Side-chain requirements for a nanobody against a bacterial SGNH esterase domain-containing protein

The target is a bacterial SGNH hydrolase-type esterase domain-containing protein, possibly represented here by a single domain. Its binding site is formed mainly by a loop, a strand and an adjoining helical stretch.

Target sequence: MPRASRTATKAEETEQAVNSTAETEKPQETANTNATEERFIYIGPTTNTGLVENTIFTGNRETVEKYLEPTIEKLPQVRLLIVATESLAVCKPKVKTAGTLLNKYYNDVLSLMRKPKED

Starting nanobody: EVQLVESGGGLVKPGGSLRLSCAASGFTFSDYNTAWFRQAPGKEREFVSAITWNGLLAYARSVKGRFTISRDNAKNSLYLQMNSLRAEDTAVYYCAATDRSGGFGFDDDYDYWGQGTLVTVSS

Backbone model:
């Protein structure tokens, strides 16, 4: 019988602002990583896999990418369009500006999505 | 037999707070992606927030920093703490769940839905 919460109870989340976010007392899902202000935002187009433009993730990048693994396998540039929220002011205009890498990645995702839907 | 029941909606003034609850029966949340959606009159239902099966929290940008999703797997309940409410938050709020992997922003991603609870934010 696994005791994963036992081993991970404090060891890894210790650096988290757990005590400043008041999670651990509740069944762990209240551990909103210290702030509702997220750490990452998806600035690409809404994907046909349900990843909505401007979704904000709170967690660590590993957790985000693990959950989005099926999407990233089909649409690799999605990973490059998940940016730290602190970078949003710099990155968002670039996504809309032809000639930037972020604009290219945005359009690459759009292009890749059309292939599965071309009947 | 599978049911999701939302509660906690009501009338609140701008700047106020409200806490929504969603109780599940007929299945256990721990293996599920669970989410809140909302639908204002005349608009499409839109994603608000989710907790995934691996504990990732996701929020629509429009609710950033104001809403907090949480889940109590022992009680099979999902919550949405809504602070700094605005008139634009007025909507019917829905609890949703699925054990399918993948996205979490489309209502087609979710197999189970509650009946909704109305939140009205009015000055």
């Amino acid at each position: 019988m696994p005791r994963a919460s036992r081993t991970a109870t404090k060891a890894e989340e210790t650096e988290q602002a757990v005590n400043s976010t008041a999670e651990t007392e509740k069944p762990q899902e209240t551990a909103n990583t210290n702030a509702t202000e997220e750490r990452f935002i998806y600035i690409g187009p809404t994907t046909n896999t349900g990843l909505v433009e401007n979704t904000i993730f709170t967690g660590n990048r590993e957790t985000v990418e693990k959950y989005l693994e099926p999407t990233i396998e089909k649409l690799p540039q999605v990973r490059l369009l998940i940016v730290a929220t602190e970078s949003l002011a710099v990155c968002k205009p670039k996504v809309k500006t032809a000639g930037t890498l972020l604009n290219k990645y945005y359009n690459d995702v759009l292009s890749l999505m059309r292939k599965p839907k071309e009947d | 037999e599978v049911q999701l029941v939302e509660s906690g909606g009501g009338l609140v003034k701008p700047g106020g707070s409200l806490r929504l609850s969603c109780a599940a029966s007929g299945f256990t949340f721990s293996d599920y992606n669970t989410a809140w959606f909302r639908q204002a009159p005349g608009k499409e239902r839109e994603f608000v927030s989710a907790i995934t099966w691996n504990g990732l929290l996701a929020y629509a940008r429009s609710v950033k920093g104001r809403f907090t999703i949480s889940r109590d797997n022992a009680k099979n309940s999902l919550y949405l703490q809504m602070n700094s409410l605005r008139a634009e938050d007025t909507a019917v709020y829905y609890c949703a769940a699925t054990d399918r992997s993948g996205g979490f922003g489309f209502d087609d991603d979710y197999d189970y839905w509650g009946q909704g609870t109305l939140v009205t934010v009015s000055s």

Nothing here has been measured: structures and outcomes alike are computed predictions. Numbering runs sequentially along each chain, without an antibody scheme, and residues belong to the nanobody unless assigned to the target.

In the starting complex, Leu57 and Tyr59 of CDR2 form backbone hydrogen bonds with the target strand at Thr58 and Ile56, while Gly103 and Gly105 of CDR3 do so with the target loop at Thr49 and Gly50. All three CDRs meet at target Tyr67, on the helix. Each design is made from and compared with the working design, the best so far, which is initially the starting nanobody.

1. Asn33→Ile/Leu56→Thr/Phe106→Tyr is predicted to render the nanobody far less potent at binding. Isoleucine cannot make the side-chain hydrogen bond from Asn33 to target Tyr67, threonine offers less nonpolar surface to target Phe57 and Val64, and tyrosine adds a hydroxyl beside the target loop. The variant has no reliable pose, so these explanations are inferences.

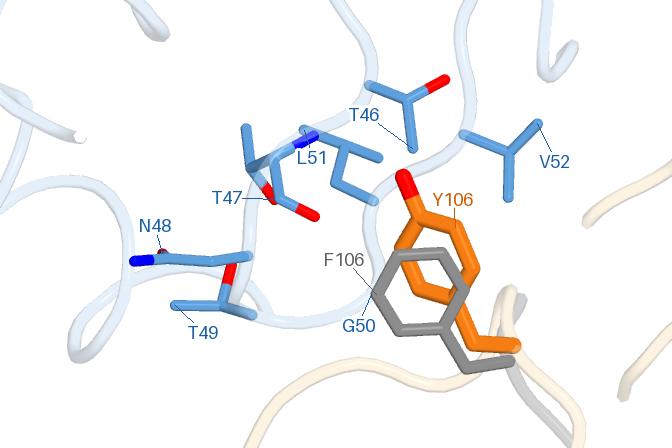
Phe106→Tyr overlaid on the earlier pose beside target Thr46 to Val52, with the old side chain gray, the new one orange and target residues blue. Each close-up shows one of several predicted models, with close polar atoms joined by dashes; the text counts only contacts that most of the models share.

2. Applied to the working design, Thr52→Val/Leu56→Phe/Phe104→Met strongly disfavors predicted binding. The original residues all rest against target Tyr67, and Leu56 and Phe104 also meet target Phe57. The replacements are hydrophobic, yet the variant cannot be placed with confidence, which suggests that nonpolar character alone is insufficient here.

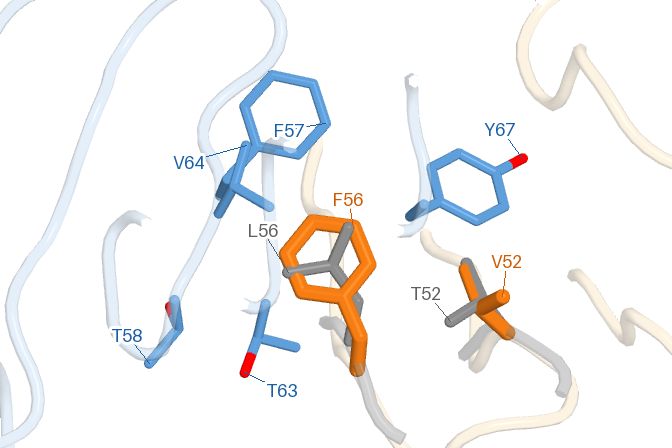
Leu56→Phe and Thr52→Val with target Phe57, Val64 and Tyr67.

3. The Leu56→Ile/Gly102→Ser/Phe106→Leu mutant is expected to bind far less avidly than the working design. Isoleucine moves the branch point of a side chain lying between the target's strand and helix, while serine may restrict the backbone through which Gly102 bonds to target Tyr67. Leucine removes a ring from the target loop. With the pose uncertain, no single cause emerges.

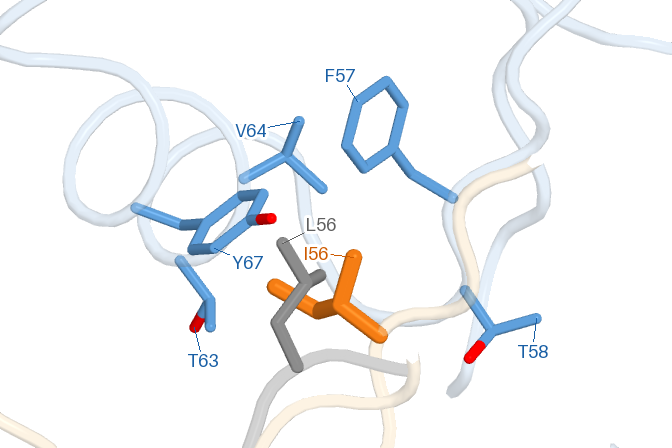
Leu56→Ile among target Phe57, Thr63, Val64 and Tyr67.

4. If Asn33→Asp/Gly102→Thr/Phe106→Ser is made, computed binding goes down sharply. Aspartate puts a charge on a neutral hydrogen-bonding partner of target Tyr67, threonine may stiffen the CDR3 backbone nearby, and serine gives up the ring lying along target Thr46 to Asn48. The new contacts cannot be read reliably.

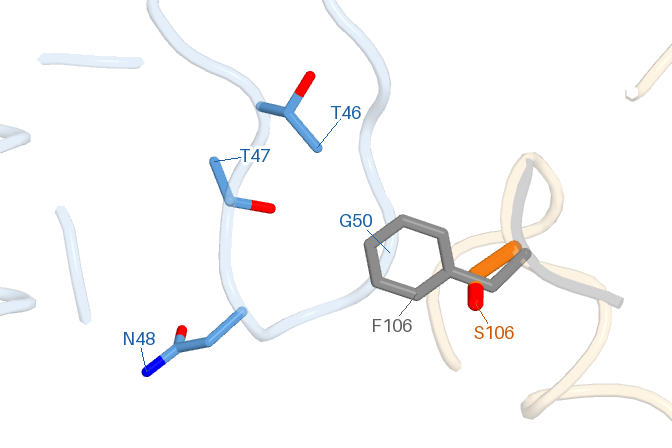
Phe106→Ser beside target Thr46, Thr47, Asn48 and Gly50.

5. The predicted effect of Leu57→Ile/Asp109→Asn on binding is highly unfavorable. Leu57 holds target Thr58 through its backbone, which isoleucine could in principle also do, and Asp109 only grazes target Thr49 and Gly50. The variant lacks a trustworthy pose, and the old contacts do not explain the loss.

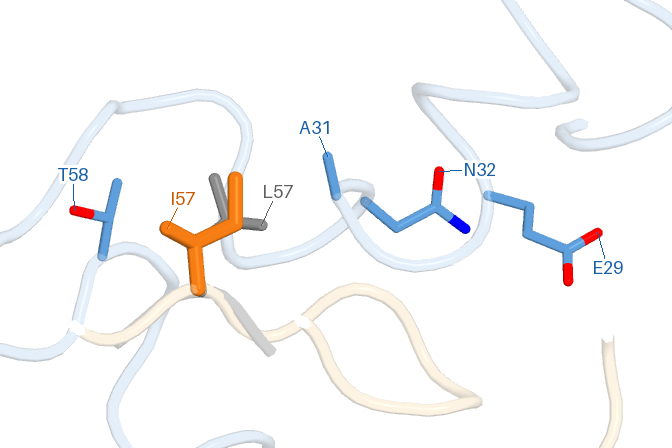
Leu57→Ile with target Glu29, Ala31, Asn32 and Thr58.

6. Tyr59→Phe/Gly103→Glu renders the nanobody a less potent binder in the prediction. Both original residues bond through the backbone, Tyr59 to target Ile56 and Gly103 to target Thr49 and Tyr67. Adding a charged side chain at glycine seems more disruptive than removing a hydroxyl, but the edits are not separated and the resulting pose is doubtful.

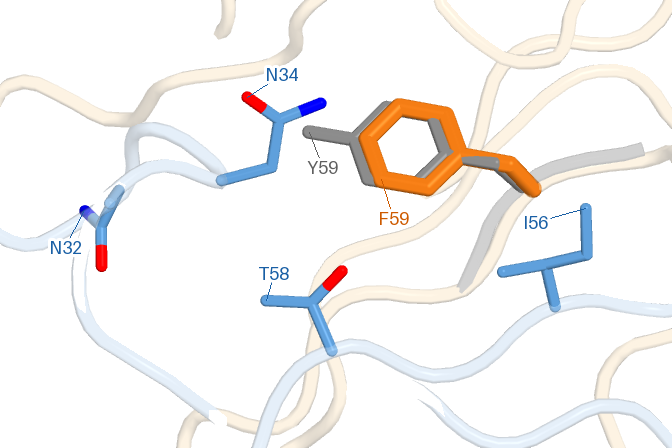
Tyr59→Phe with target Asn32, Asn34, Ile56 and Thr58.

7. Introduced into the working design, Leu56→Asp/Leu57→Ile/Phe104→Ile heavily disfavors modelled binding. Aspartate would bring a carboxylate against target Phe57 and Val64, where shedding its water is probably costly. The isoleucines alter the CDR2 strand and replace the ring touching target Leu51. Without a dependable pose, any of these may contribute.

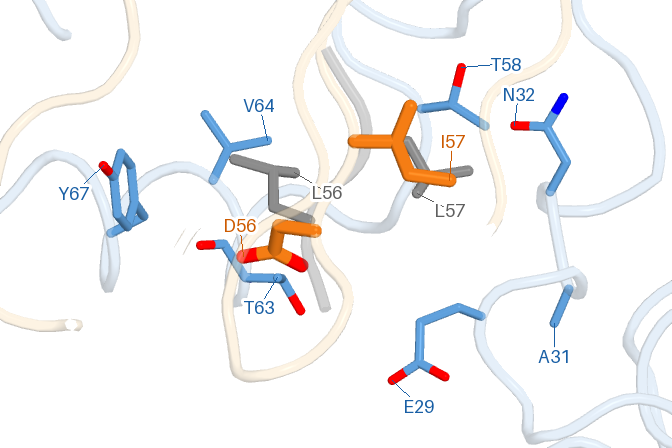
Leu56→Asp and Leu57→Ile overlaid on the earlier pose, with target Thr58, Thr63, Val64 and Tyr67.

8. The Thr52→Ile/Gly102→Arg mutant is predicted to bind much less avidly than the working design. Thr52 touches target Tyr67 and the Gly102 backbone hydrogen-bonds to it. Both replacements are larger, so crowding around that tyrosine is plausible, although the new complex is too uncertain to confirm it.

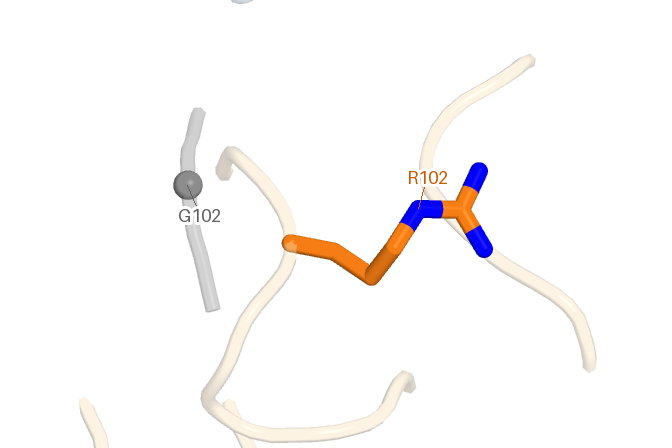
Gly102→Arg overlaid on the earlier pose, with no target residue near enough to draw.

9. With Phe29→Ile/Phe106→Ser in place, predicted binding goes down. Phe29, in CDR1, has no persistent contact with the target, whereas Phe106 lies along the target loop. Losing that packing with nothing to compensate may be the cost, but the variant's pose is unresolved and an indirect effect from CDR1 remains possible.

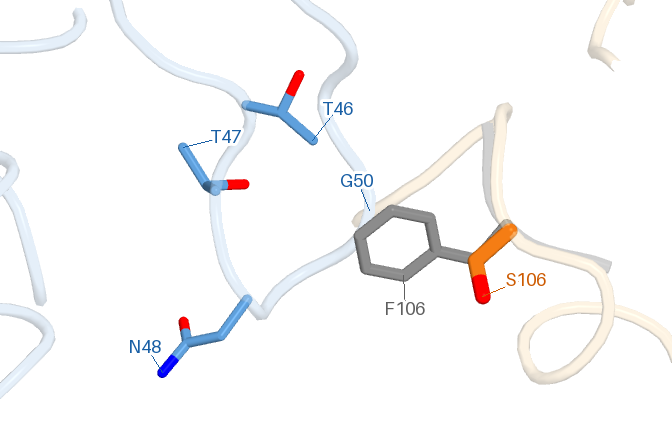
Phe106→Ser overlaid on the earlier pose, with target Thr46 to Asn48 and Gly50.

10. For Asn54→Trp/Phe104→Tyr/Asp109→Ser, the computed effect on binding is very unfavorable. Asn54 and Asp109 only brush the target, while Phe104 sits against target Leu51, Thr55, Phe57 and Tyr67. A hydroxyl may suit this largely nonpolar patch poorly, or tryptophan may crowd the target helix; no reliable pose distinguishes these possibilities.

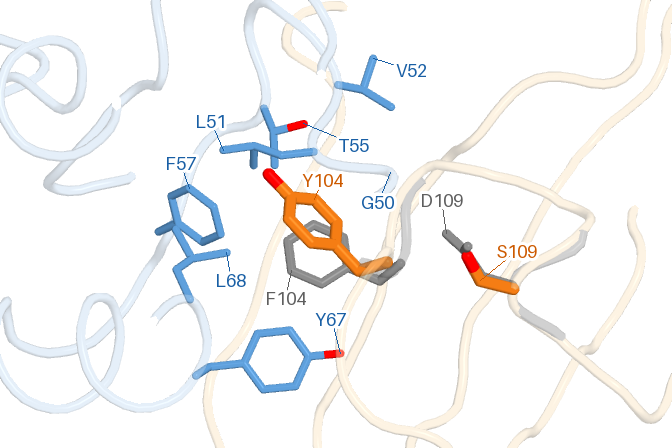
Phe104→Tyr and Asp109→Ser overlaid on the earlier pose, with target Gly50, Leu51, Phe57 and Tyr67.

11. Gly102→Trp/Gly105→Ser is expected to make the nanobody far less potent at binding. These glycines offer backbone hydrogen bonds to target Tyr67 and Gly50, respectively. Glycine permits close approach and unusual backbone angles, so side chains may prevent CDR3 from seating, consistent with the variant's uncertain placement.

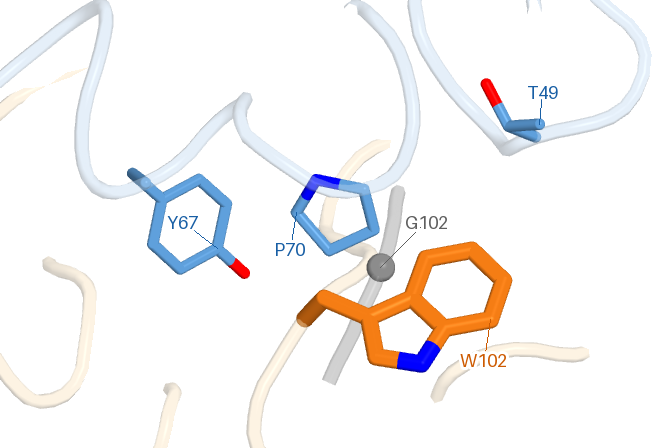
Gly102→Trp with target Thr49, Tyr67 and Pro70.

12. Applied to the working design, Phe106→Ser/Asp109→Asn strongly favors predicted binding. Ser106 keeps only a glancing contact with target Gly50, but Asn109 now hydrogen-bonds to the backbone of target Thr49. The pose shifts, and Phe104 leaves target Thr55. Unlike aspartate, the asparagine side chain can donate a hydrogen bond, which may repay the lost packing. Each edit has appeared in poorer designs (4, 5 and 9), so the gain may depend on their combination. This becomes the working design.

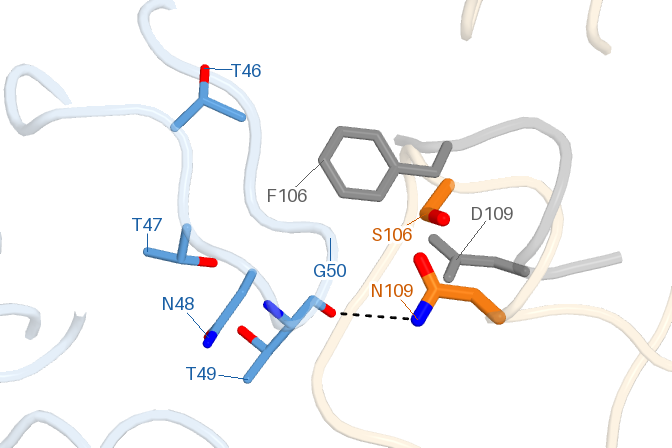
Phe106→Ser and Asp109→Asn beside target Thr46 to Gly50.

13. The Asn54→Glu/Gly55→Ala mutant is expected to bind far less avidly than the new working design. In the shifted pose, Asn54 hydrogen-bonds to the backbone of target Thr63, a role for which the longer, charged glutamate seems ill suited. Gly55 makes no lasting contact but may help CDR2 turn. The variant's own contacts are indeterminate.

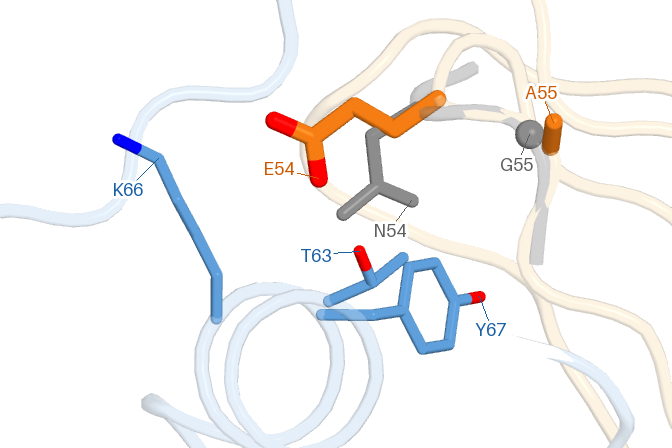
Asn54→Glu and Gly55→Ala overlaid on the earlier pose, with target Thr63, Lys66 and Tyr67.

14. If Phe29→Ile/Phe104→Pro is made, computed binding goes up. Position 29 still has no stable target contact. Pro104 stays against target Leu51 and Tyr67 but loses the phenylalanine's contacts with target Phe57 and Leu68 and its backbone bond to target Gly50. Target Tyr67 also loses its packing with Trp53 and its bond to Gly103. The contacts therefore do not explain the gain, though proline may hold CDR3 in a useful shape. Both edits are carried forward.

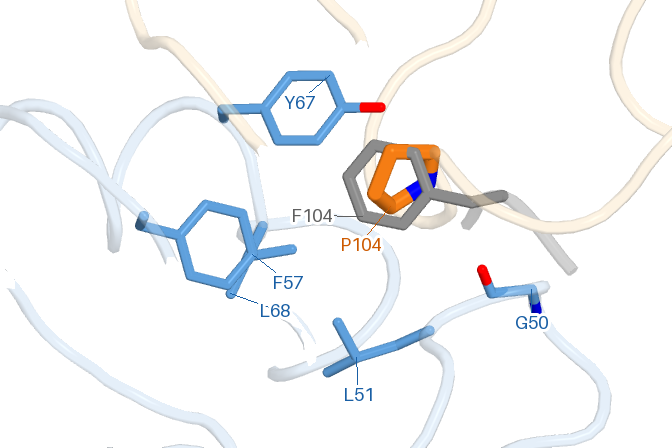
Phe104→Pro with target Gly50, Leu51, Phe57, Tyr67 and Leu68.

15. The predicted effect of Ala58→Ile/Ser101→Arg/Asp107→Ala on binding is favorable. Ile58 keeps alanine's contact with target Phe57 and extends to target Tyr67, against which Trp53 also settles again. Arg101 retains serine's contacts with target Tyr67 and Pro70, adding a hydrogen bond to the backbone of target Lys66 and a salt bridge to target Glu69. Position 107 engages the target neither before nor after. Fuller packing and charge pairing may both help, and all three edits enter the working design.

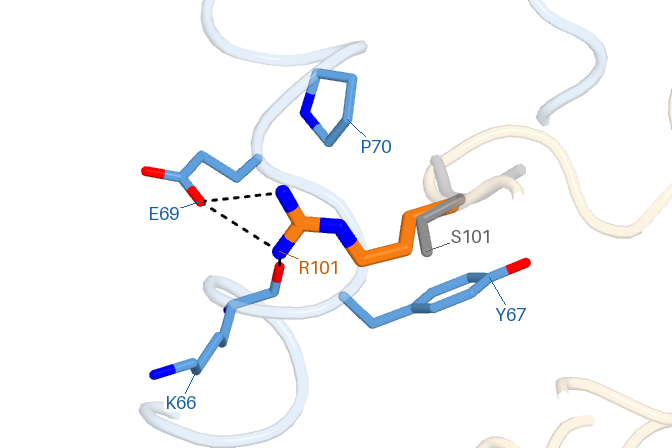
Ser101→Arg with target Lys66, Tyr67, Glu69 and Pro70.

16. Leu57→Ser/Arg101→Trp/Asn109→His is predicted to leave the nanobody far less potent at binding. Ser57 preserves the backbone bond to target Thr58 but loses leucine's packing there. Trp101 lies against target Lys66, Tyr67 and Pro70 without arginine's hydrogen bond or salt bridge, and His109 touches target Thr49 without bonding to it. Simple contact appears to be a poor substitute for these polar interactions, although the loss at position 57 may also matter.

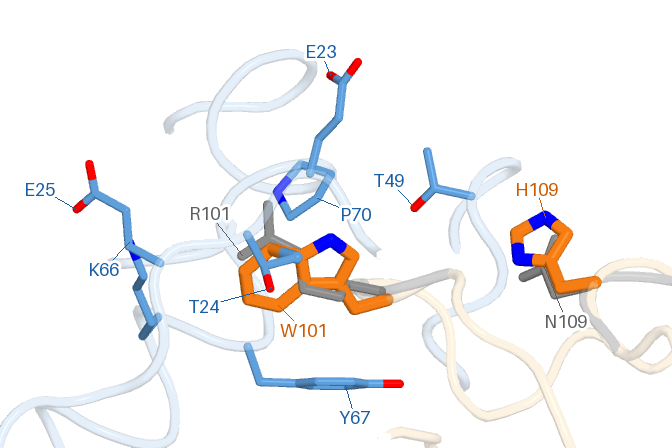
Arg101→Trp and Asn109→His, the old nanobody overlaid on the new pose, with target Thr49, Lys66, Tyr67 and Pro70.

17. In the working design, Gly55→Leu/Arg101→Glu/Gly103→Asn greatly disfavors modelled binding. Reversing the charge at position 101 would turn the salt bridge with target Glu69 into repulsion. The other edits replace glycines that have little or no target contact but may shape their loops. No credible pose is available to apportion the loss.

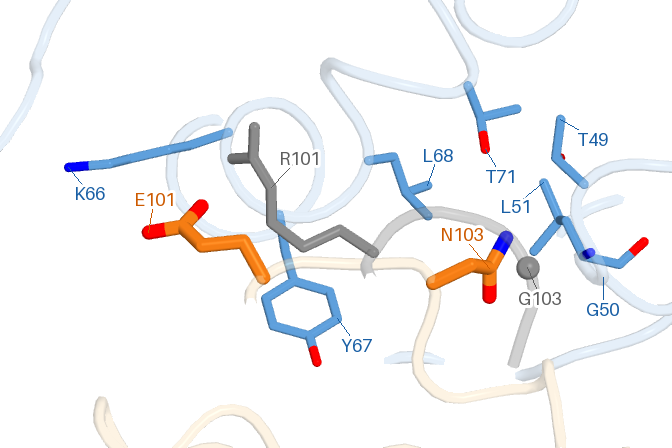
Gly103→Asn and Arg101→Glu with target Thr49 to Leu51, Lys66 to Leu68 and Thr71.

18. The Asn54→Ser/Ile58→Asn/Gly102→Ile mutant is expected to bind much less avidly than the working design. Serine shortens a side chain touching target Thr63, and asparagine puts a polar amide where Ile58 meets target Phe57 and Tyr67. Isoleucine may obstruct the backbone bonds from position 102 to target Tyr67 and Thr71. These remain inferences, since the pose is poorly defined.

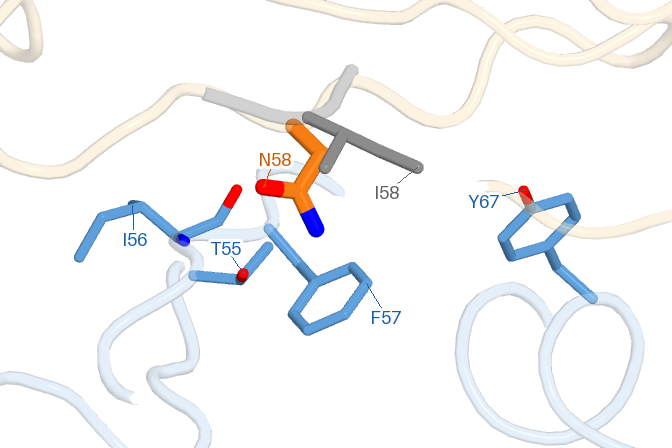
Ile58→Asn overlaid on the earlier pose, with target Thr55, Ile56, Phe57 and Tyr67.

The best overall is design 15, which carries Phe29→Ile/Ala58→Ile/Ser101→Arg/Phe104→Pro/Phe106→Ser/Asp107→Ala/Asp109→Asn. Its interface is modelled with confidence, and its predicted binding is far better than that of the starting nanobody.

Final sequence: EVQLVESGGGLVKPGGSLRLSCAASGFTISDYNTAWFRQAPGKEREFVSAITWNGLLIYARSVKGRFTISRDNAKNSLYLQMNSLRAEDTAVYYCAATDRRGGPGSADNYDYWGQGTLVTVSS

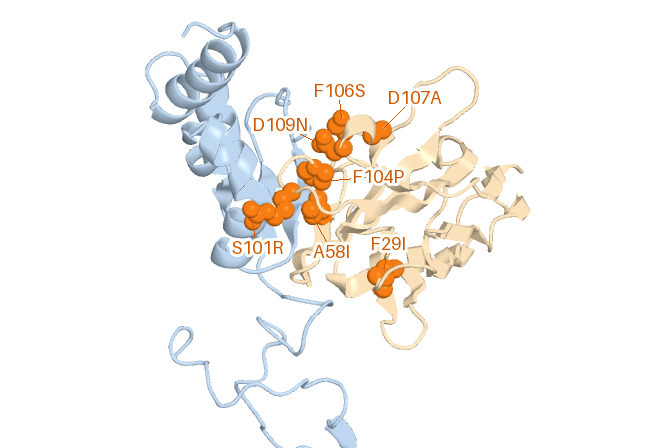
The final complex, with the target pale blue, the nanobody pale orange and side chains that differ from the start as orange spheres.

The predictions favor a binder that surrounds target Tyr67 while pairing its backbone with the target's strand and loop. Asn33, Thr52, Trp53 and Pro104 lie against the tyrosine, and the aliphatic Leu56 and Ile58 bridge it to target Phe57. Leu57 and Tyr59 hold the strand, while Gly102 and Gly105 present their backbones to the helix and loop. At the margins, the favored side chains are a long cation at 101, facing target Glu69, and a neutral amide at 109, bonded to target Thr49 and accompanied by a small serine at 106.

The predictions disfavor designs that replace Leu56 or Leu57, add side chains at the CDR3 glycines, make position 58 polar, or exchange Arg101 for an acidic or aromatic residue. Because every design combines edits, these preferences are better supported as a set than position by position.